Designing a nanobody against the methyltransferase RlmH

The target is the 23S rRNA (pseudouridine(1915)-N(3))-methyltransferase RlmH of Galactobacillus timonensis.

Target sequence: MIRIISCGRLKEKWMREGIAEYMKRIMPYEKIEMVEVDDEPAPQTNSDAENQQVKKIEGERLLRQIKPQEYVILLDLAGKEMDSIAFSGMLSDLHAHGCSRIDFVIGGSLGVSPDLIHRADYRWKLSVNTFPHTLCRILVLEQIYRAHRILAHEPYHK

Starting nanobody, numbered sequentially along the chain: QVQLQESGGGLVQAGGSLRLSCAASGRTSNMLMMGWFRQAPGKEREFVAAVTGLRGRTYYADSVKGRFTISRDNAKNTVFLQMNSLKPEDTAVYYCAGMSIDESSSVTAFRWYWGKGTQVTVSS

Folding the sequences together gives this model.
């Protein structure tokens, strides 16, 4: 079972439809769930202290959704990149080693808290490029679907 | 939070037709998608057809295109699957499925809900 746990609610209807499409594609391979926690209002000033407090509050909300036994992949620009074949191999290895519950965690616009980094079992850099965190949800779903097509030896990844 | 009830399954001869229906109850206001999956004995559950709640777009598996038609009655939160030109390989348990957004005070979740299934048997 995979969960994608993200900070901030999707407002765009086309993104909600995109999420639904990928969840439909993934369902034959693996149970999948999307979970959104509330983001915190942006600070009025751009101070480091206020930004750290916002990240701390958002991090606590995300952590409340995570159980101690779950494997946590945190999306983090300071993390490690994987190509789609390496990513599929990681998912296969996790399942083979009894990690039946995998959480992908996507922070808010200000980034990830130290508490999230501490909890993470893997820090994943999705790309060197910057994307909105809402779009990152769809990109993660695409990589999960692609990984399952690779593992099933089905034509999709070229 | 969402409950799905299928009806209309049964036994039919090859070339015949059946109409399945699925009624959704509970928290149905945030249904993003409703549709049908099927599972034959010893096989994986497979996608059959779906309709989106936002734009009403329809999707079909290649194996059923041109033979099956999905429709939705938004007023009653019901989807229908009209199955024509049925073949023995269409024999399966047909599951209604709905994707819903479940909201609480601080958490929003996108979840699949499933019916109990209805048997469709196509004899040669």
């Amino acid at each position: 079972m995979i969960r994608i746990i993200s900070c901030g609610r999707l407002k765009e209807k086309w993104m909600r439809e995109g999420i639904a499409e990928y969840m439909k594609r993934i369902m034959p391979y693996e149970k999948i769930e999307m979970v959104e926690v509330d983001d915190e209002p942006a600070p009025q000033t751009n101070s480091d202290a206020e930004n750290q407090q916002v990240k701390k509050i958002e991090g606590e909300r995300l952590l409340r959704q995570i159980k101690p036994q779950e494997y946590v992949i945190l999306l983090d620009l300071a993390g490690k990149e994987m190509d789609s074949i390496a990513f599929s191999g990681m998912l296969s290895d996790l399942h083979a080693h009894g990690c039946s519950r995998i959480d992908f965690v996507i922070g808010g616009s200000l980034g990830v808290s130290p508490d999230l980094i501490h909890r993470a079992d893997y820090r994943w850099k999705l790309s060197v490029n910057t994307f909105p965190h809402t779009l990152c949800r769809i990109l993660v779903l695409e990589q999960i679907y692609r990984a399952h097509r690779i593992l099933a030896h089905e034509p999709y990844h070229k | 939070q969402v409950q799905l009830q299928e009806s209309g399954g049964g036994l039919v001869q090859a070339g015949g037709s059946l109409r399945l229906s699925c009624a959704a109850s509970g928290r149905t206001s945030n249904m993003l998608m409703m549709g049908w999956f099927r599972q034959a004995p010893g096989k994986e559950r497979e996608f059959v057809a779906a309709v989106t709640g936002l734009r009403g777009r329809t999707y079909y598996a290649d194996s059923v295109k041109g033979r099956f038609t999905i429709s939705r009655d938004n007023a009653k939160n019901t989807v229908f699957l009209q199955m024509n030109s049925l073949k023995p390989e269409d024999t399966a348990v047909y599951y209604c499925a709905g994707m819903s957004i479940d909201e609480s005070s601080s958490v929003t979740a996108f979840r699949w809900y499933w019916g109990k299934g209805t048997q469709v048997t196509v004899s040669s």

All structures and outcomes here are computed predictions, and none comes from experiment.

The first variant carries L32G in the binder's CDR1. Leu32 has no assignable contacts, since the starting design has no reliable pose. For predicted binding, is this an upgrade or a downgrade? A downgrade. The variant is no easier to place, so contacts cannot explain the loss.

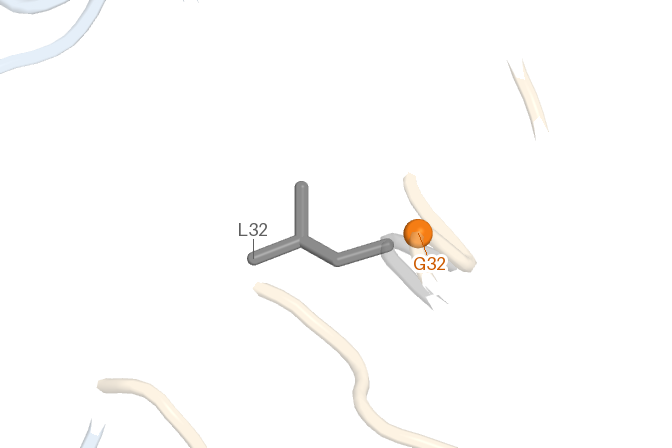
L32G with the old binder laid onto the new pose, old side chain in gray and new residue in orange; target residues, blue in close-ups, are too distant to appear. Each close-up shows one of several predicted models, with close polar atoms joined by dashes; the text follows the consensus of the predictions, so the two can differ.

Next door, the binder's Met33 also lacks known contacts. What does M33Y do to predicted affinity? It reduces it. The aromatic ring brings no dependable pose, and the cause is unclear.

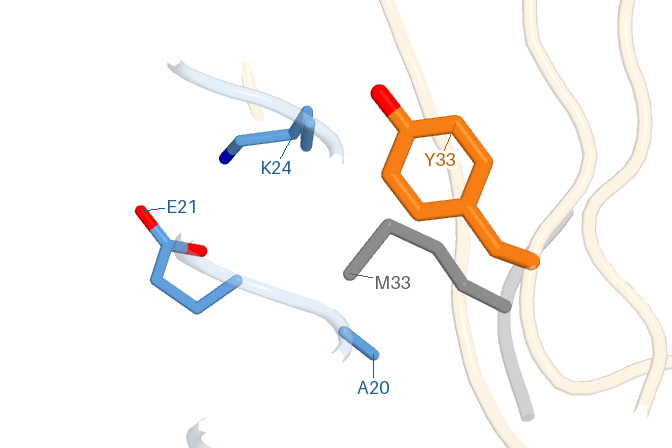
M33Y with target Ala20, Glu21 and Lys24.

In the binder's CDR3, Val107 and Trp112 have no established partners. Would V107K and W112Y together tighten or loosen the modelled grip? Loosen it. The pose remains uncertain, and neither mutation can be blamed alone.

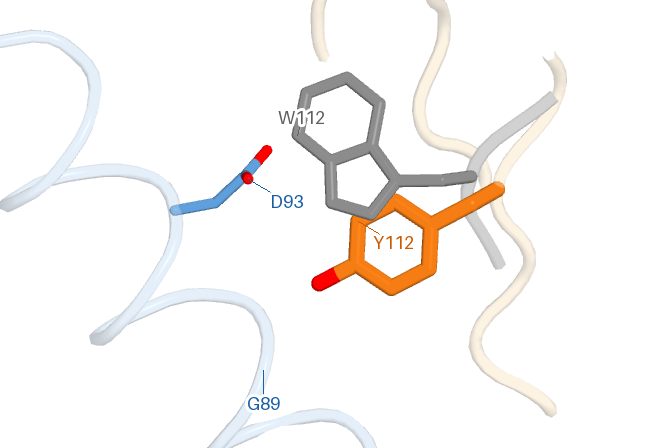
W112Y with target Gly89 and Asp93, the old binder laid onto the new pose.

A109P changes another CDR3 residue without known contacts. Which is predicted to bind more tightly, this variant or the running best? The running best, still the starting design. Proline restricts the backbone and removes its amide hydrogen, but without a trustworthy pose that explanation is a guess.

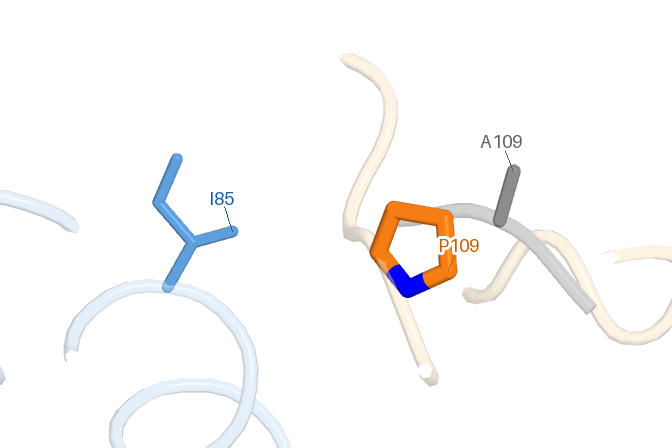
A109P with target Ile85, the old binder laid onto the new pose.

Does A109I, replacing the same alanine, compromise predicted recognition of the target? No, recognition improves greatly. A credible pose appears, with Ile109 against Val35 on a target strand. Isoleucine offers more hydrophobic surface than alanine and suits an extended backbone better than proline, which may help CDR3 lie along that strand. A109I is carried forward.

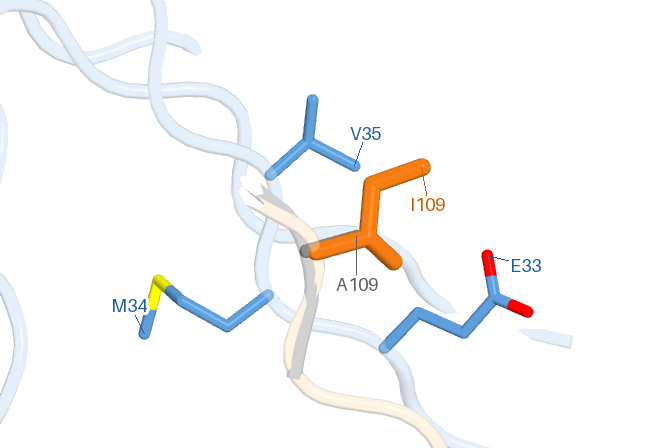
A109I with target Glu33, Met34 and Val35.

The binder's Val107 now rests against target Gln65. Is V107Y a predicted upgrade or downgrade? A large downgrade. The pose becomes unreliable again, suggesting that this version of the interface cannot readily accommodate the ring.

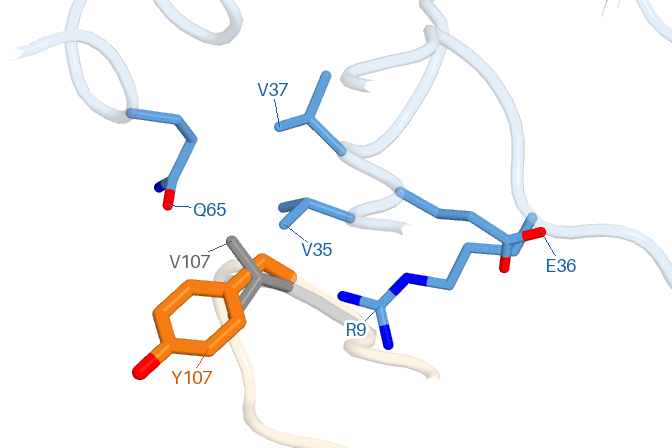
V107Y with target Arg9, Val35, Glu36, Val37 and Gln65.

And what does V107M, replacing that same valine beside target Gln65, do to computed affinity? It leaves it about the same. Methionine keeps the contact, perhaps because it is flexible, although the binder's Ser106 loses a backbone hydrogen bond to target Arg9. Valine stays.

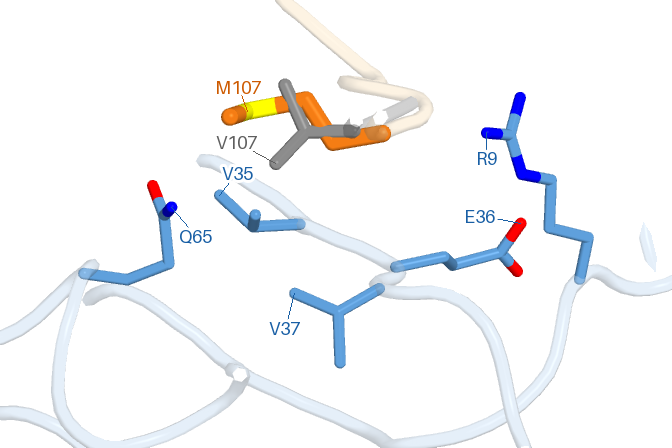
V107M with target Arg9, Val35, Glu36, Val37 and Gln65.

The binder's Thr108 hydrogen-bonds to target Arg9 and lies against target Glu36, with which it also pairs backbone to backbone. Would T108K tighten or loosen the predicted grip? Loosen it. The backbone pairing survives, but a positive charge replaces the hydrogen bond to Arg9, and repulsion is a likely cost. The binder's Leu54 also leaves target Lys13, while its Ile101 and Glu103 lose their hold on target Arg16.

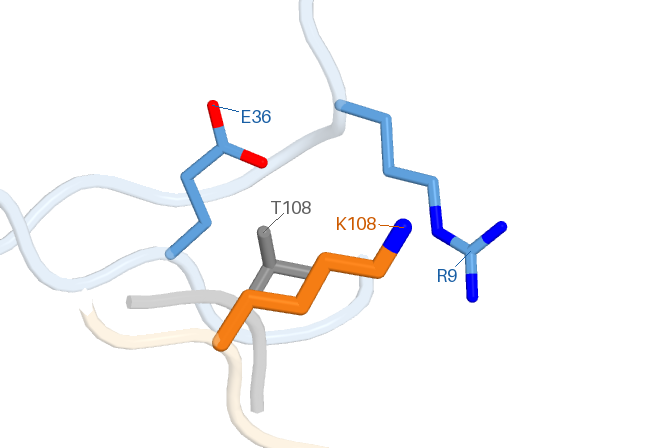
T108K with target Arg9 and Glu36.

In CDR2, the binder's Thr52 makes no lasting target contact. Between T52S and the running best, which is expected to bind more tightly? The T52S variant. Serine makes no lasting contact either, and the binder's Leu54 slips off target Lys13, so the contacts do not explain the gain. T52S is kept.

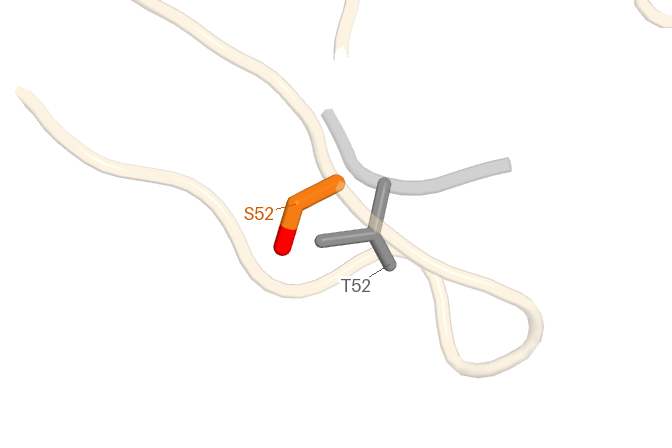
T52S, with no target residue near enough to draw.

The binder's Arg55, in the same loop, has no consistent partner. Does R55S compromise modelled recognition? No, recognition improves. Ser55 hydrogen-bonds to target Glu17 through both backbone and side chain, and the binder's Ser52 now bonds to that glutamate too. Arginine might seem the natural match for an acid, but a short polar residue probably lets the loop settle closer. R55S joins the running best.

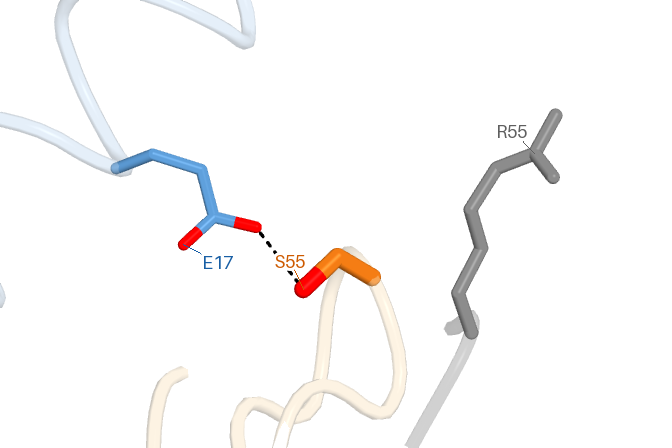
R55S with target Glu17.

The next variant pairs S55A, at the serine bonded to target Glu17, with S106D, at a CDR3 serine whose backbone bonds to target Arg9. Is it an upgrade or a downgrade in predicted binding? A downgrade. Ala55 loses hold of Glu17, while Asp106 keeps the backbone bond without adding a salt bridge. New packing of binder Leu54 on target Lys13 and binder Val107 on target Val35 does not compensate. The lost polar contact is a plausible cause, though the mutations are not separated.

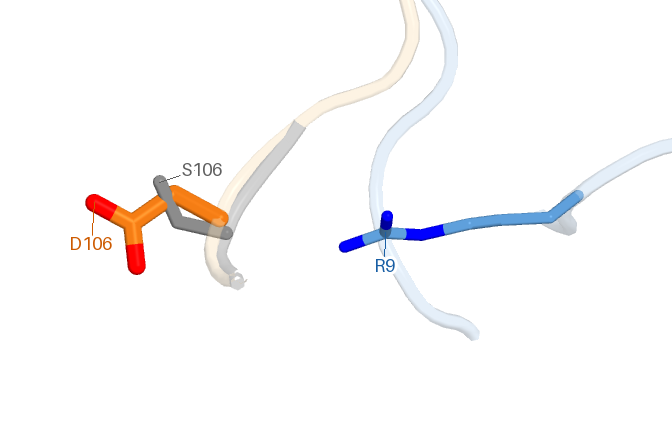
S106D with target Arg9.

The binder's Leu32 now touches target Ala20, and Thr108 still engages target Arg9 and Glu36. What do L32I and T108S together do to predicted affinity? They raise it. Ile32 only grazes target Arg16 and Ala20, and Ser108 keeps all of threonine's contacts. Elsewhere, binder Tyr59 gains a hydrogen bond to target Glu17, and binder Val107 and Ile109 reach target Val35 and Glu33, respectively. The backbone bonds from binder Ser55 and Ser106 disappear. The interface may be settling into a better fit, but neither mutation can take the credit alone. Both are kept.

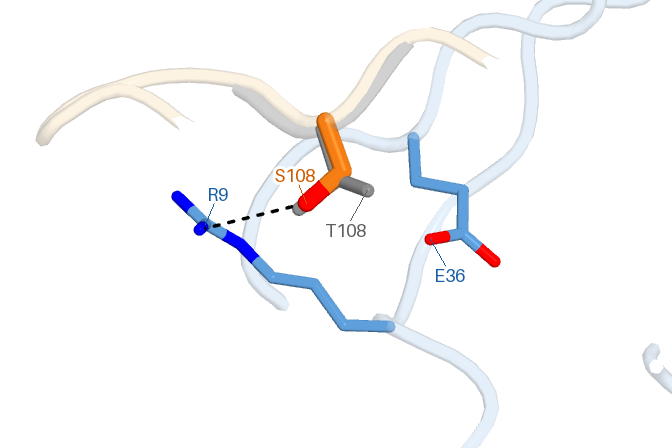
T108S with target Arg9 and Glu36.

The binder's Phe110 sits among target Ile19, Met23, Met34 and Glu36, pairing its backbone with Met34, while Trp112 covers target Lys24 and Met27. Would F110Y with W112F tighten or loosen the modelled grip? Neither, likely. Tyr110 keeps its contacts and adds target Arg16, and Phe112 trades Lys24 for Met23. Binder Ile101 loses Arg16, and binder Val107 loses target Gln65. This largely hydrophobic patch seems to accept either pair of rings, and the original pair stays.

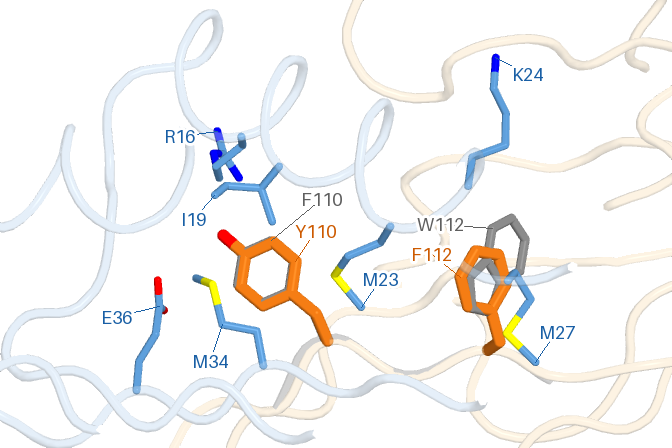
F110Y and W112F with target Arg16, Ile19, Met23, Lys24, Met27, Met34 and Glu36.

The binder's Val107 now touches target Val35 as well as Gln65. Compare V107Y on this background with the running best: which is predicted to bind more tightly? Neither; they look equivalent. Tyrosine keeps both contacts and reaches target Val37. The intervening mutations have apparently made the interface more tolerant of a ring that once upset it, so a mutation's effect can depend on its background. Valine is retained.

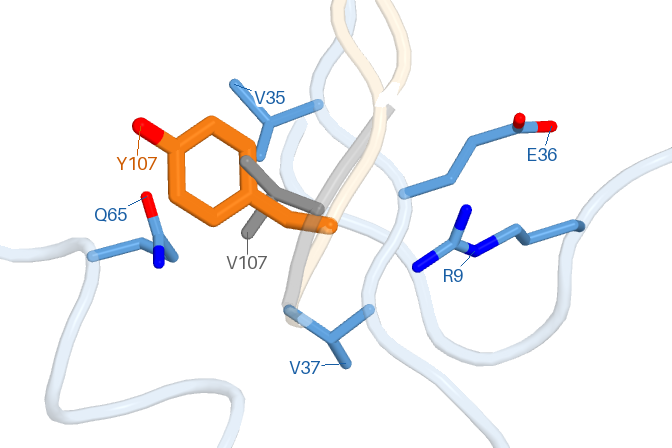
V107Y with target Arg9, Val35, Glu36, Val37 and Gln65.

In CDR3, the binder's Ser104 offers a backbone hydrogen bond to target Arg9. Does S104E compromise predicted recognition? No, recognition is essentially unaffected. Glu104 only brushes Arg9, but binder Glu103 forms a salt bridge with it and binder Phe110 reaches target Arg16. Gains and losses may cancel, and serine stays.

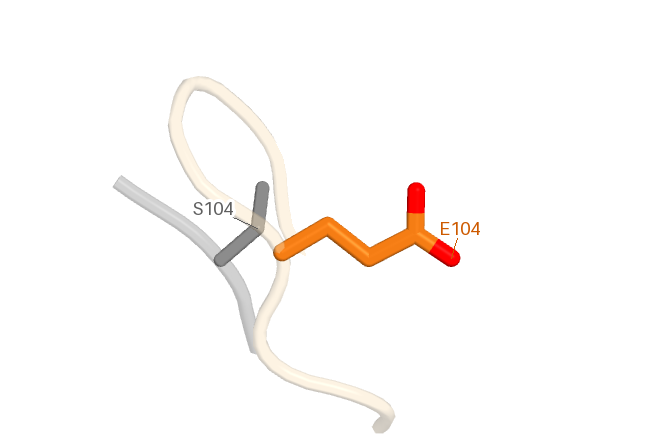
S104E, with no target residue close enough to show.

The binder's Leu54 lies against target Lys13, Arg16 and Glu17, with a backbone hydrogen bond to Lys13. For computed binding, is L54R an upgrade or a downgrade? A large downgrade. Arg54 touches only Lys13, putting like charges together, and binder Ser52, Ser55 and Tyr59 all lose their bonds to Glu17. Binder Phe110 gains target Arg16, but repulsion probably displaces CDR2 and costs far more.

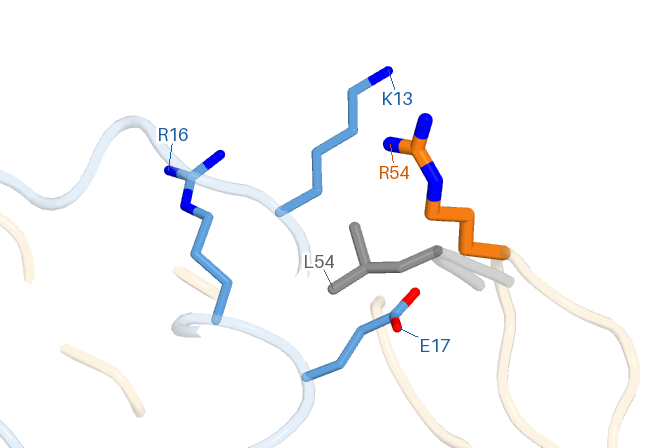
L54R with target Lys13, Arg16 and Glu17.

The binder's Ser55 still hydrogen-bonds to target Glu17. What does S55N do to predicted affinity? It leaves it roughly alone. Asn55 touches Glu17 without that bond, binder Tyr59 loses its own bond to Glu17, and binder Val107 leaves target Val35. The contacts do not explain the tie, but it suggests that a compact polar residue can serve here without that particular bond. Serine remains.

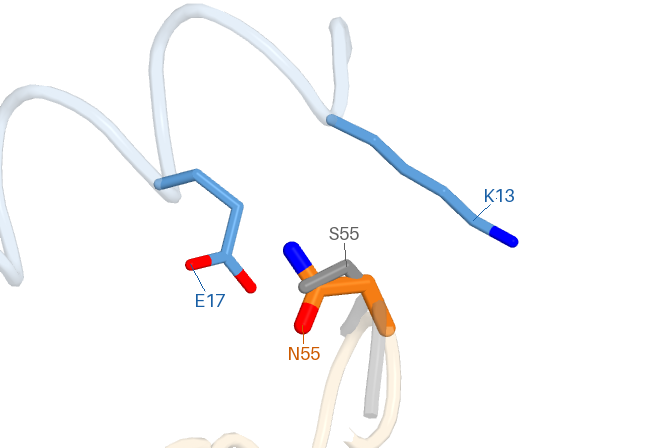
S55N with target Lys13 and Glu17.

In CDR3, the binder's Ile101 leans on target Arg16, and Ser108 engages target Arg9 and Glu36. Would I101A with S108D tighten or loosen the predicted grip? Loosen it greatly. Ala101 loses its contact. Asp108 keeps the backbone pairing and gains a salt bridge to Arg9, but sits near the like-charged Glu36. Binder Val107 loses target Val35 and Gln65, and binder Phe110 loses target Ile19. Both lost packing and repulsion could contribute.

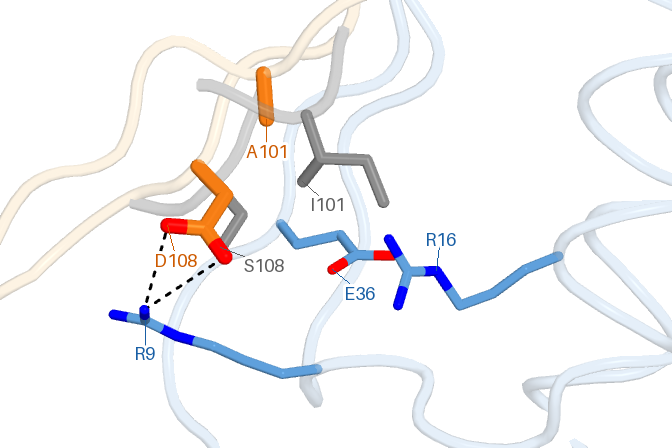
S108D and I101A with target Arg9, Arg16 and Glu36.

The best design overall carries L32I, T52S, R55S, T108S and A109I. It has a well-defined modelled interface and is predicted to bind far better than the start.

Final sequence: QVQLQESGGGLVQAGGSLRLSCAASGRTSNMIMMGWFRQAPGKEREFVAAVSGLSGRTYYADSVKGRFTISRDNAKNTVFLQMNSLKPEDTAVYYCAGMSIDESSSVSIFRWYWGKGTQVTVSS

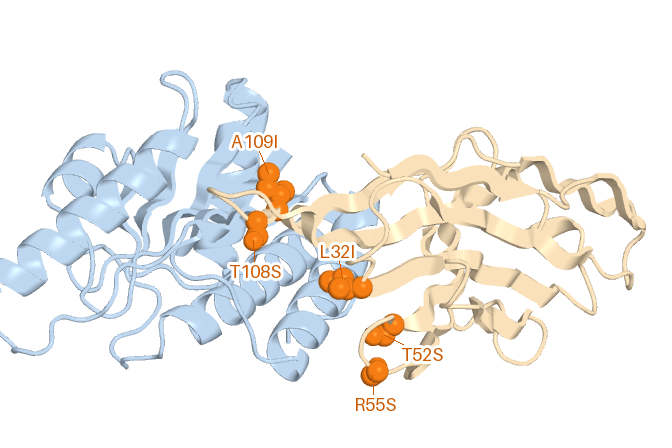
The final complex, with target in pale blue, binder in pale orange and side chains that differ from the start as orange spheres.

The predictions favor a CDR3 that lies along the target's strand, with binder positions 108 and 110 pairing their backbones to Glu36 and Met34. They favor isoleucine at 109 against target Val35, and a small, neutral hydroxyl side chain at 108 between target Arg9 and Glu36. In the final model, the backbones of binder Ser104 and Ser105 also hold Arg9, and binder Arg111 forms a salt bridge with target Glu33.

On the target's helical face, the predictions favor aromatic residues at binder positions 110 and 112, around Ile19, Met23 and Met27. Binder Met33, Met99 and Ile101 add packing, as do framework residues Phe37, Phe47 and Trp114. In CDR2, the favored arrangement is leucine at 54 against target Lys13 and Arg16, with Ser52, Ser55 and Tyr59 gathered around target Glu17.

The predictions argue against positive charge at binder positions 54, 55 and 108, and against proline at 109. Acid at 108 is also suspect, though it appears only alongside I101A: a charge placed there has both a partner and a repelling neighbour on the target.